Client: The target is a GyrI-like domain-containing protein from Burkholderiaceae: MPQEGEAIEPMHVDGGLYAVHRLVGPYALIAPTFHALYRGWLPQSGYARDNRPLLEVYRNPAIAGLQHACVTDLMIPIRKD

The starting binder is an antibody Fv: VH: QVQLVQSGAEVKKPGSSVKVSCKASGGESFYSAISWVRQAPGQGLEWMGWINTMILKTNYAQKFQGRVIITADESSNTAYMELNSLKSEDTAVYYCAKDYVEKTPDVKIYDFVGAAIWGQGTMVTVSS VL: DIVLTQTPLSLPVSLGDQASISCRSSQSLLDSNGRISLHWYLQKPGQSPKLLIYKTSNRFSGVPDRFSGSGSGTDFTLKISRVEAEDLGVYFCSQTNHSGPITFGAGTKLELK

In silico complex, binder last:
Amino acid sequence: MPQEGEAIEPMHVDGGLYAVHRLVGPYALIAPTFHALYRGWLPQSGYARDNRPLLEVYRNPAIAGLQHACVTDLMIPIRKD
Amino acid sequence: QVQLVQSGAEVKKPGSSVKVSCKASGGESFYSAISWVRQAPGQGLEWMGWINTMILKTNYAQKFQGRVIITADESSNTAYMELNSLKSEDTAVYYCAKDYVEKTPDVKIYDFVGAAIWGQGTMVTVSS
Amino acid sequence: DIVLTQTPLSLPVSLGDQASISCRSSQSLLDSNGRISLHWYLQKPGQSPKLLIYKTSNRFSGVPDRFSGSGSGTDFTLKISRVEAEDLGVYFCSQTNHSGPITFGAGTKLELK
């Protein structure tokens, strides 16, 4: 599970506003991190989830034995109500 | 490729309940929407509700509110639909369906199609 | 709830014919980002539905290029350029354009003759 207080930035991307969390670590952490963002961050954020796709953006290639160096941007589409 | 395998056919009496299972195997993890859709003999498709494990929410069609319970068990990759107070008009094939995840080398896109991959269906017959 | 009206309800064809199926929505399916979540399924006898086209015009994995989808706003069309025996069955349109209920058209039966 990602730790409380991880940095999350609202960013404008093609298709609108996204909350972006940069995950550094194995791909196995992606699902629990998305889960924690929905349970922990989003309800307290002042934003609502917008009806656009969620994105996982892989910022570097996966290399065997270097799983802890993977960088994945987890992007939740949001809107200000 | 994700496959959805449902529990076997059931014959039920009016007033009883049925619980249908839907196990996901292969491919991506269970973290997406699972919908339940039914089809009475010779009829069209009727959406009953969904569970979205990413946002931890269920949503039920108004017609089924109070009678349907949709749950999921992430450890076994299995979703369940329970329909209570069965009537003869509940005789139908019940399908589970999983949302689509679009994939390129640089990005996964969790596109909410709602019913991209379908289970084989479970016949539920309600008769005296 | 958004109502999807399909025409025709039955479409007799010969193998090799072009086929065209219409789906009309009771309200615009355009979302706040200019996207439309209108999808097409084929259900063969005794089988579950299979996704053919998602988001108006995108062919799902493994779907032959003889299938194409188009449309805008409220009017959508599925075309089959050359009907093959494996294409016979019932075609449904469906929408997921909002947080409301998913709805389906009544179906169009593509059959020989």

Where is the site?

Consultant: It spans a helix, from Ala31 to Arg39, and a loop and strand, from Asp50 to Tyr58. All structures and binding outcomes here are computed, not measured. Target residues have no prefix; H: and L: mark the antibody's heavy and light chains, each numbered sequentially. The parent sequence means the best design so far.

Client: What would you expect H:Ile109Glu to do to binding?

Consultant: Probably weaken it greatly. H:Ile109, in CDR-H3, rests against Pro53 and Leu55, whereas this candidate has no reliable placement. A charged carboxylate presumably suits that nonpolar patch poorly.

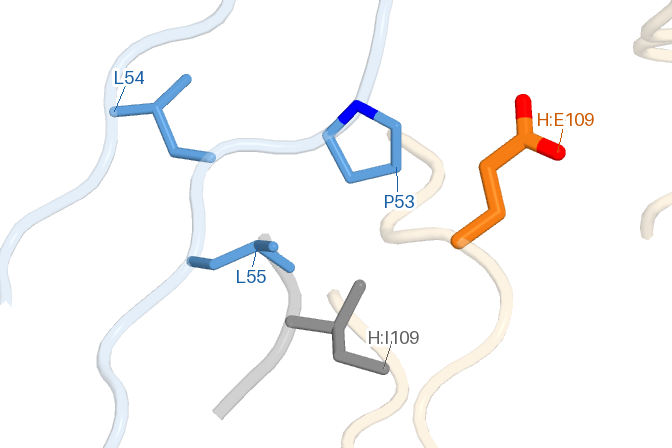
H:Ile109Glu overlaid on the parent pose, with the old side chain gray, the new orange, and target Pro53, Leu54 and Leu55 blue. These views use one predicted model apiece and draw its polar contacts as dashes; the text counts only contacts that most of the models share.

Client: Is L:Asn33Asp with L:Asn97Ser harmful or helpful?

Consultant: Very harmful, the prediction suggests. L:Asn33 lies against Arg52, while L:Asn97 has no lasting contact. Aspartate might seem a natural partner for arginine, but no convincing complex emerges, and the contacts don't explain why.

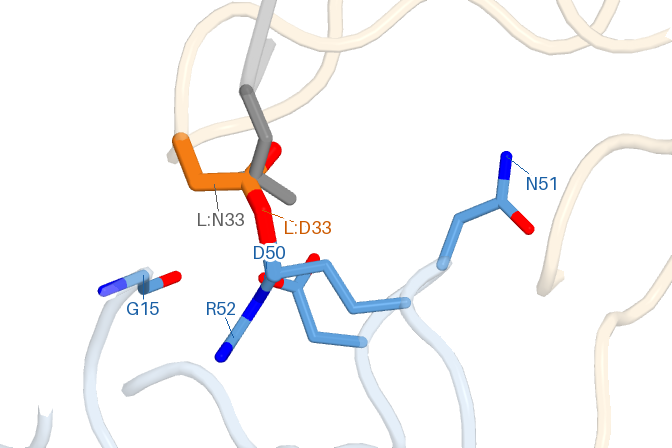
L:Asn33Asp beside Asp50, Asn51 and Arg52.

Client: Rank H:Ile55Ala, H:Leu56Trp and H:Tyr110Val together against the parent sequence.

Consultant: The parent sequence is predicted to bind far more strongly. H:Ile55 meets Tyr38, H:Leu56 meets Arg39, and H:Tyr110 lies across Leu54 and Glu56, hydrogen-bonding to the former's backbone and to Glu56. The candidate's placement is uncertain. Valine lacks tyrosine's ring and hydroxyl, though any of these replacements could be responsible.

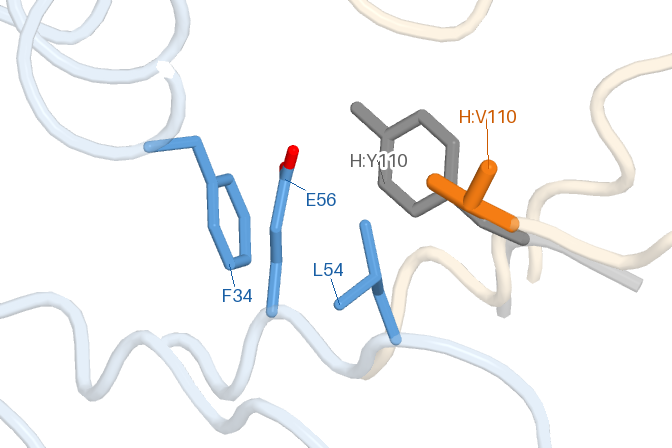
H:Tyr110Val near Phe34, Leu54 and Glu56.

Client: Does combining H:Leu56Gly, H:Ile109Pro and H:Val113Gly retain, exceed or fall short of the parent's binding?

Consultant: It is expected to fall far short, with no dependable pose. Glycine removes the side chain touching Arg39, and proline may distort CDR-H3 where its backbone pairs with the target strand. H:Val113 has no regular contact to lose.

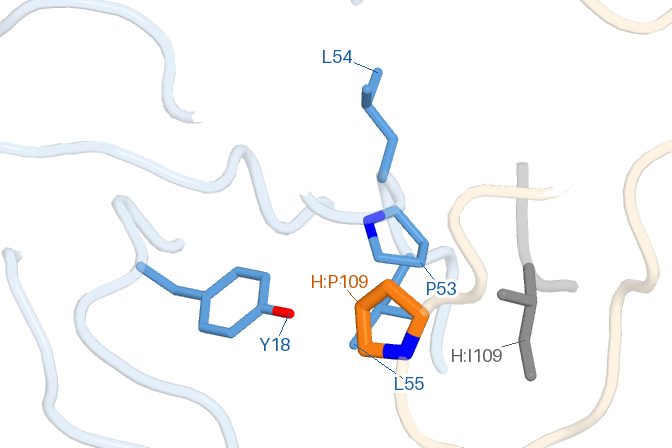
H:Ile109Pro overlaid near Pro53, Leu54 and Leu55.

Client: What should H:Ile34Val do, if anything?

Consultant: Strengthen predicted binding, so it joins the parent sequence. Neither residue at this CDR-H1 position steadily touches the target, but L:Asp31 gains a hydrogen bond to Asn51. Losing a methyl group may adjust the antibody's internal packing, an indirect effect.

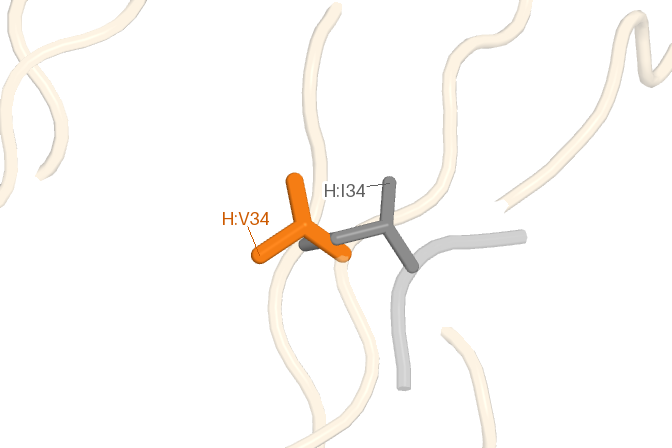
H:Ile34Val, with no target residue close enough to show.

Client: Do H:Tyr31Arg, H:Val107Tyr and H:Ile109Leu together help or harm?

Consultant: They harm modelled binding. Each keeps its predecessor's partners: Ala31 for the arginine, Val57 for the tyrosine, Pro53 and Leu55 for the leucine. Those unchanged contacts leave the loss unexplained, though reaching the same residues need not mean fitting them equally well.

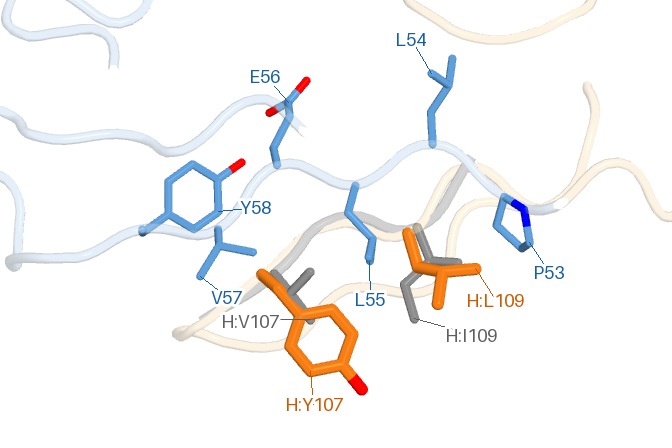
H:Val107Tyr and H:Ile109Leu along Pro53 to Tyr58.

Client: Which binds more strongly, the parent sequence or a candidate with H:Ile55Val and H:Val107Thr?

Consultant: The parent, by a wide predicted margin; the candidate cannot be placed reliably. Valine shortens the side chain against Tyr38, and threonine brings a hydroxyl to the position facing Val57. Either modest change might erode nonpolar packing.

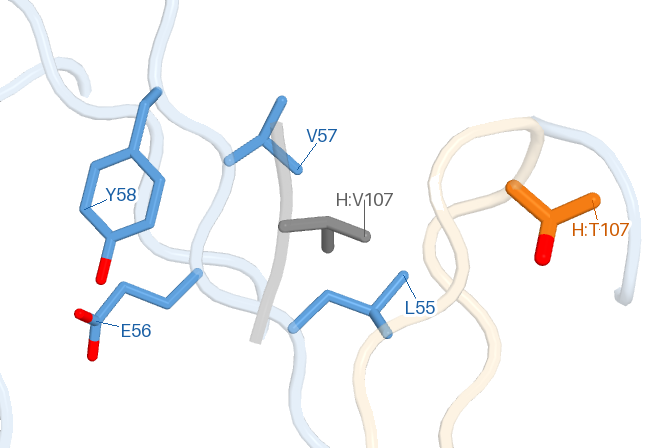
H:Val107Thr overlaid beside Leu55 to Tyr58.

Client: Does H:Pro105Tyr with H:Val107Trp match, exceed or fall short of the parent?

Consultant: It falls far short in the prediction, without a settled pose. H:Pro105 only grazes Tyr58, and H:Val107 sits against Val57. Large aromatics may crowd the strand, or losing proline may loosen the loop.

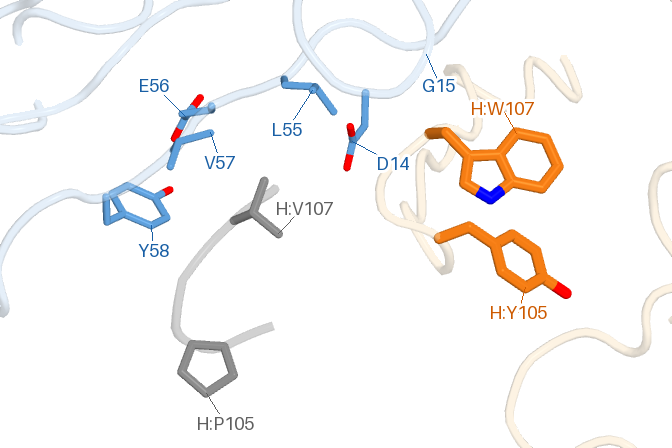
H:Val107Trp and H:Pro105Tyr overlaid near Val57 and Tyr58.

Client: What do you expect from H:Tyr31Leu with H:Met54Leu?

Consultant: I expect stronger binding, and both enter the parent sequence. H:Leu31 loses steady contact with Ala31, while H:Leu54 keeps Phe34 but drops methionine's contacts with Tyr38 and Leu54. Fewer contacts don't explain a gain. Less flexible leucine might suit Phe34, but neither replacement is isolated.

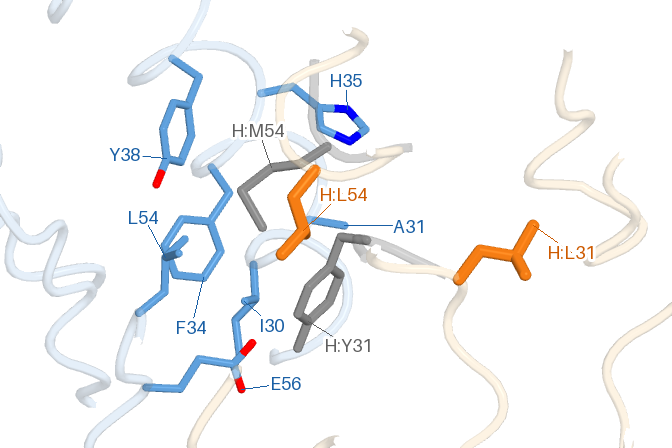
H:Met54Leu and H:Tyr31Leu near Ala31, Phe34, Tyr38 and Leu54.

Client: Is the combination of H:Tyr110Trp, L:Asp31Leu and L:His98Val helpful or harmful?

Consultant: Severely harmful, as computed, leaving no trustworthy pose. Tryptophan is bulkier than tyrosine and has no hydroxyl to offer Glu56. Leucine cannot reproduce L:Asp31's hydrogen bond to Asn51, which L:His98 also touches. Lost polar partnerships are a plausible cause.

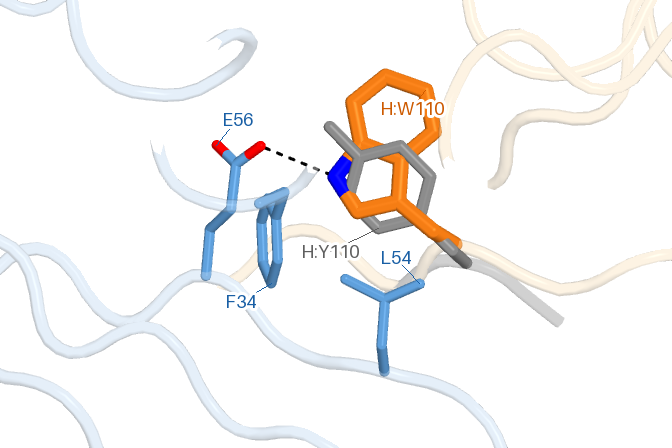
H:Tyr110Trp beside Phe34, Leu54 and Glu56.

Client: How does H:Asp111Tyr with L:His98Glu rank against the parent sequence?

Consultant: The parent's predicted binding is much stronger. H:Asp111 brushes Pro53 and L:His98 leans on Asn51. Added bulk or the new negative charge could interfere, but the candidate's position is too uncertain to say.

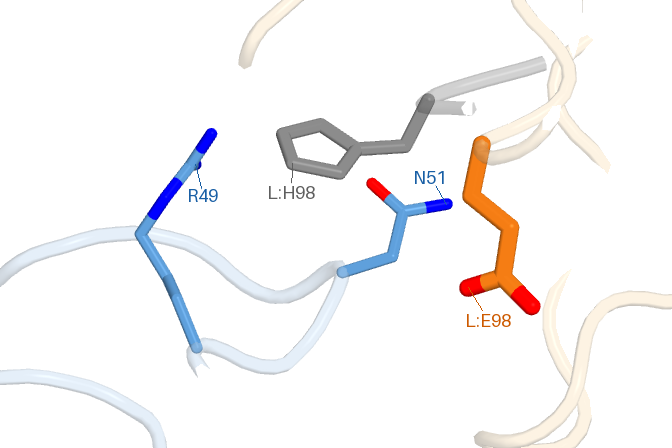
L:His98Glu overlaid near Arg49 and Asn51.

Client: With H:Leu54Ile, H:Asp106Gly and H:Phe112Asn, is binding retained, raised or lowered?

Consultant: Lowered, according to the prediction. H:Ile54 reaches Tyr38 and Leu54 as well as Phe34, and H:Gly106 keeps the backbone hydrogen bond to Tyr58. However, H:Asn112 gives up Leu54, and L:Arg35 leaves Arg52. Glycine may also make the loop too flexible; the causes cannot be separated.

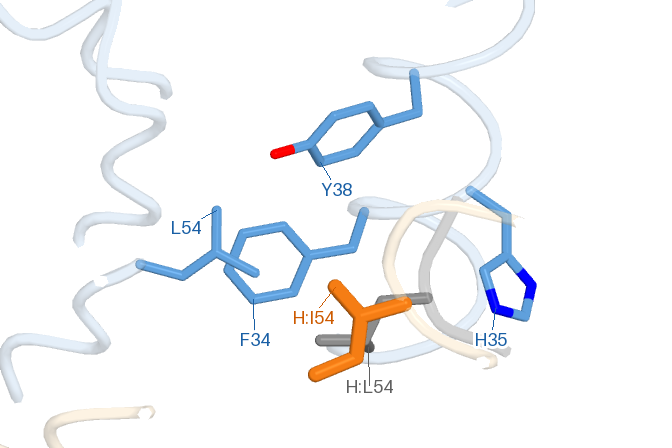
H:Leu54Ile among Phe34, His35, Tyr38 and Leu54.

Client: What would H:Lys103Arg, H:Phe112Asn and L:Ser37Thr do together?

Consultant: They are predicted to strengthen binding, and all pass into the parent sequence. H:Arg103 gains a glancing contact with Tyr58, while L:Thr37 loses one with Asn51, which hardly explains the improvement. The H:Phe112 contact with Leu54 and the L:Arg35 contact with Arg52 vanish again, so both seem dispensable.

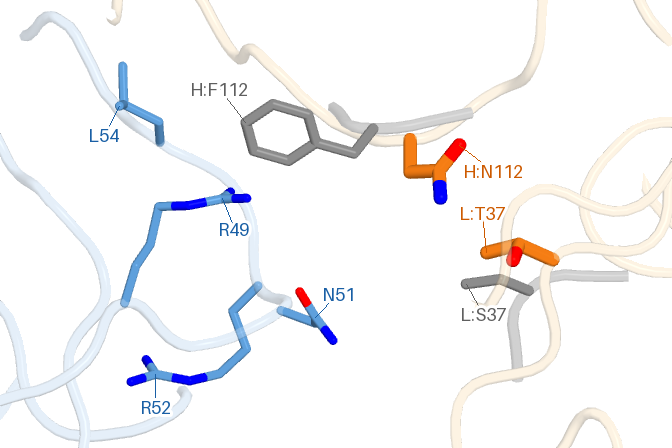
H:Phe112Asn and L:Ser37Thr near Arg49, Asn51, Arg52 and Leu54.

Client: Are H:Thr53Ile, H:Ile55Tyr and H:Asp99Thr jointly harmful or helpful?

Consultant: Harmful, by prediction, despite new contacts. H:Ile53 gains a backbone hydrogen bond to His35, and H:Tyr55 keeps Tyr38 while hydrogen-bonding to Arg49. Neither H:Asp99 nor its replacement steadily touches the target. The contacts don't account for the loss; altered support for the loops might.

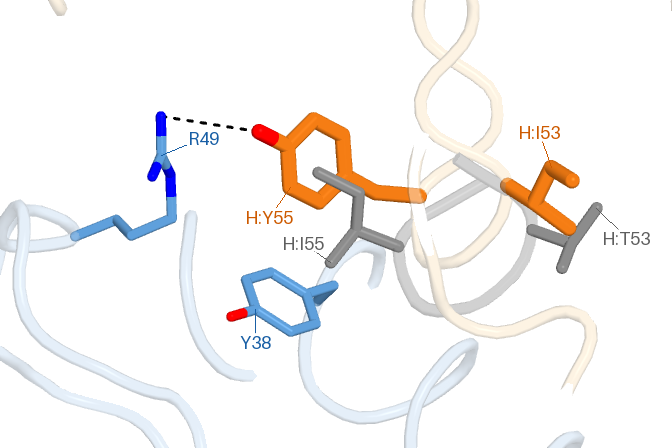
H:Ile55Tyr and H:Thr53Ile with Tyr38 and Arg49.

Client: Rank H:Asp106Arg with L:Asn33Arg against the parent sequence.

Consultant: The parent is modelled as far stronger. H:Arg106 preserves the backbone bond to Tyr58. L:Asn33 hydrogen-bonds to Asp50 and touches Arg52; arginine there forms a salt bridge with Asp50 and bonds to Gly15's backbone, but puts positive charge beside Arg52. Repulsion may outweigh those gains.

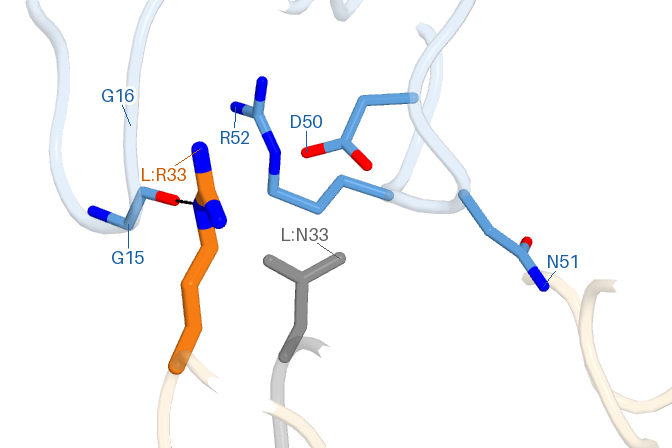
L:Asn33Arg near Gly15, Asp50 and Arg52.

Client: Does a candidate with H:Lys108Glu, H:Ile109Thr and H:Tyr110Gln equal, exceed or trail the parent?

Consultant: It trails badly in predicted binding, with no credible placement. H:Lys108 pairs with Glu56 through the backbone and lies along Glu56 and Tyr58, so glutamate could face a like charge. The other replacements reduce the nonpolar surface available to Pro53, Leu54 and Leu55.

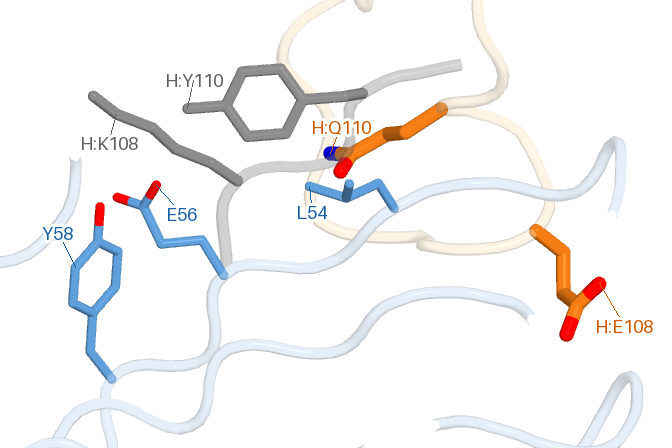
H:Tyr110Gln and H:Lys108Glu overlaid beside Leu54, Glu56 and Tyr58.

Client: What effect would you expect from H:Ile55Tyr with L:Asn33Arg?

Consultant: I expect weaker binding. Tyrosine again adds Arg49 to its Tyr38 contact, and arginine again bridges to Asp50 close to Arg52. Meanwhile H:Leu54 trades target Leu54 for His35 and a backbone bond to Arg39. Repulsion remains plausible, though neither replacement appears alone.

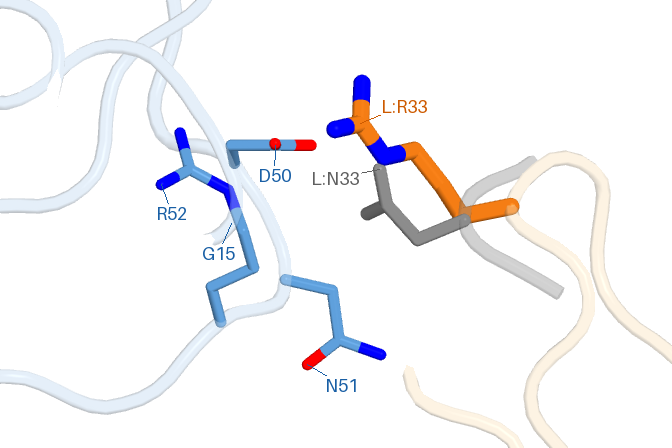
L:Asn33Arg beside Asp50, Asn51 and Arg52.

Client: Do H:Ile55Arg, H:Leu56Thr and H:Val107Asn help or harm?

Consultant: They greatly harm predicted binding, and no clear pose results. H:Ile55 covers Tyr38, H:Leu56 covers His35 and Arg39, and H:Val107 covers Leu55 and Val57. Making them all polar probably undermines packing on helix and strand alike.

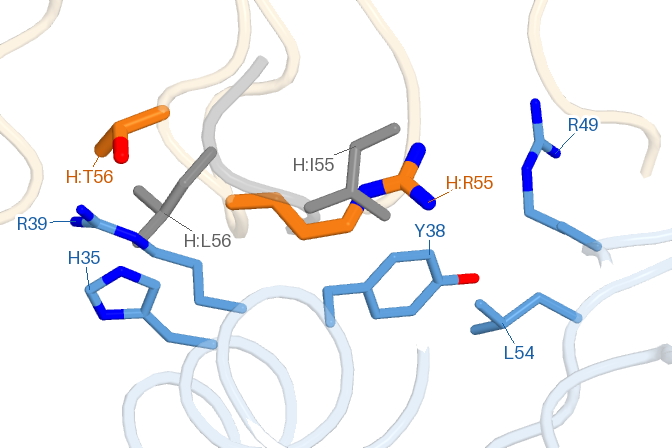
H:Ile55Arg and H:Leu56Thr overlaid near His35, Tyr38 and Arg39.

Client: Which design is best overall?

Consultant: The one carrying H:Tyr31Leu, H:Ile34Val, H:Met54Leu, H:Lys103Arg, H:Phe112Asn and L:Ser37Thr. It is predicted to bind far better than the start, with moderate confidence in its interface.

Its sequence is: VH: QVQLVQSGAEVKKPGSSVKVSCKASGGESFLSAVSWVRQAPGQGLEWMGWINTLILKTNYAQKFQGRVIITADESSNTAYMELNSLKSEDTAVYYCAKDYVERTPDVKIYDNVGAAIWGQGTMVTVSS VL: DIVLTQTPLSLPVSLGDQASISCRSSQSLLDSNGRITLHWYLQKPGQSPKLLIYKTSNRFSGVPDRFSGSGSGTDFTLKISRVEAEDLGVYFCSQTNHSGPITFGAGTKLELK

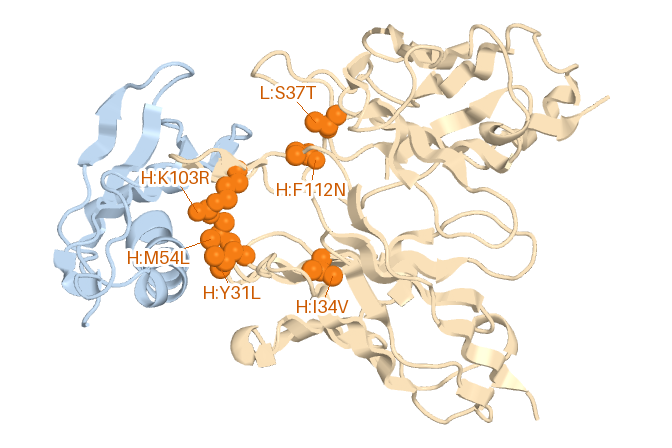
The final complex, target pale blue and binder pale orange, with changed side chains as orange spheres.

Client: What does this target want from a binder?

Consultant: The predictions favor a CDR-H3 that pairs with the target strand, through backbone bonds from H:Asp106, H:Lys108 and H:Tyr110 to Tyr58, Glu56 and Leu54. Between them, branched nonpolar H:Val107 and H:Ile109 cover Val57, Leu55 and Pro53, while H:Tyr110 supplies a ring and a further bond to Glu56.

On the helix, they favor aliphatic side chains: H:Leu54 on Phe34, H:Ile55 on Tyr38, H:Leu56 on His35 and Arg39, and H:Leu31, which touches Ala31 in the final complex. Neutral, polar L:Asn33 suits the oppositely charged Asp50 and Arg52.

They disfavor glutamate in place of H:Ile109. Less certainly, since those replacements come in groups, they disfavor charge at L:Asn33, replacing H:Tyr110, and smaller, bulkier or polar residues at H:Ile55 and H:Leu56, as well as bulky or polar ones at H:Val107.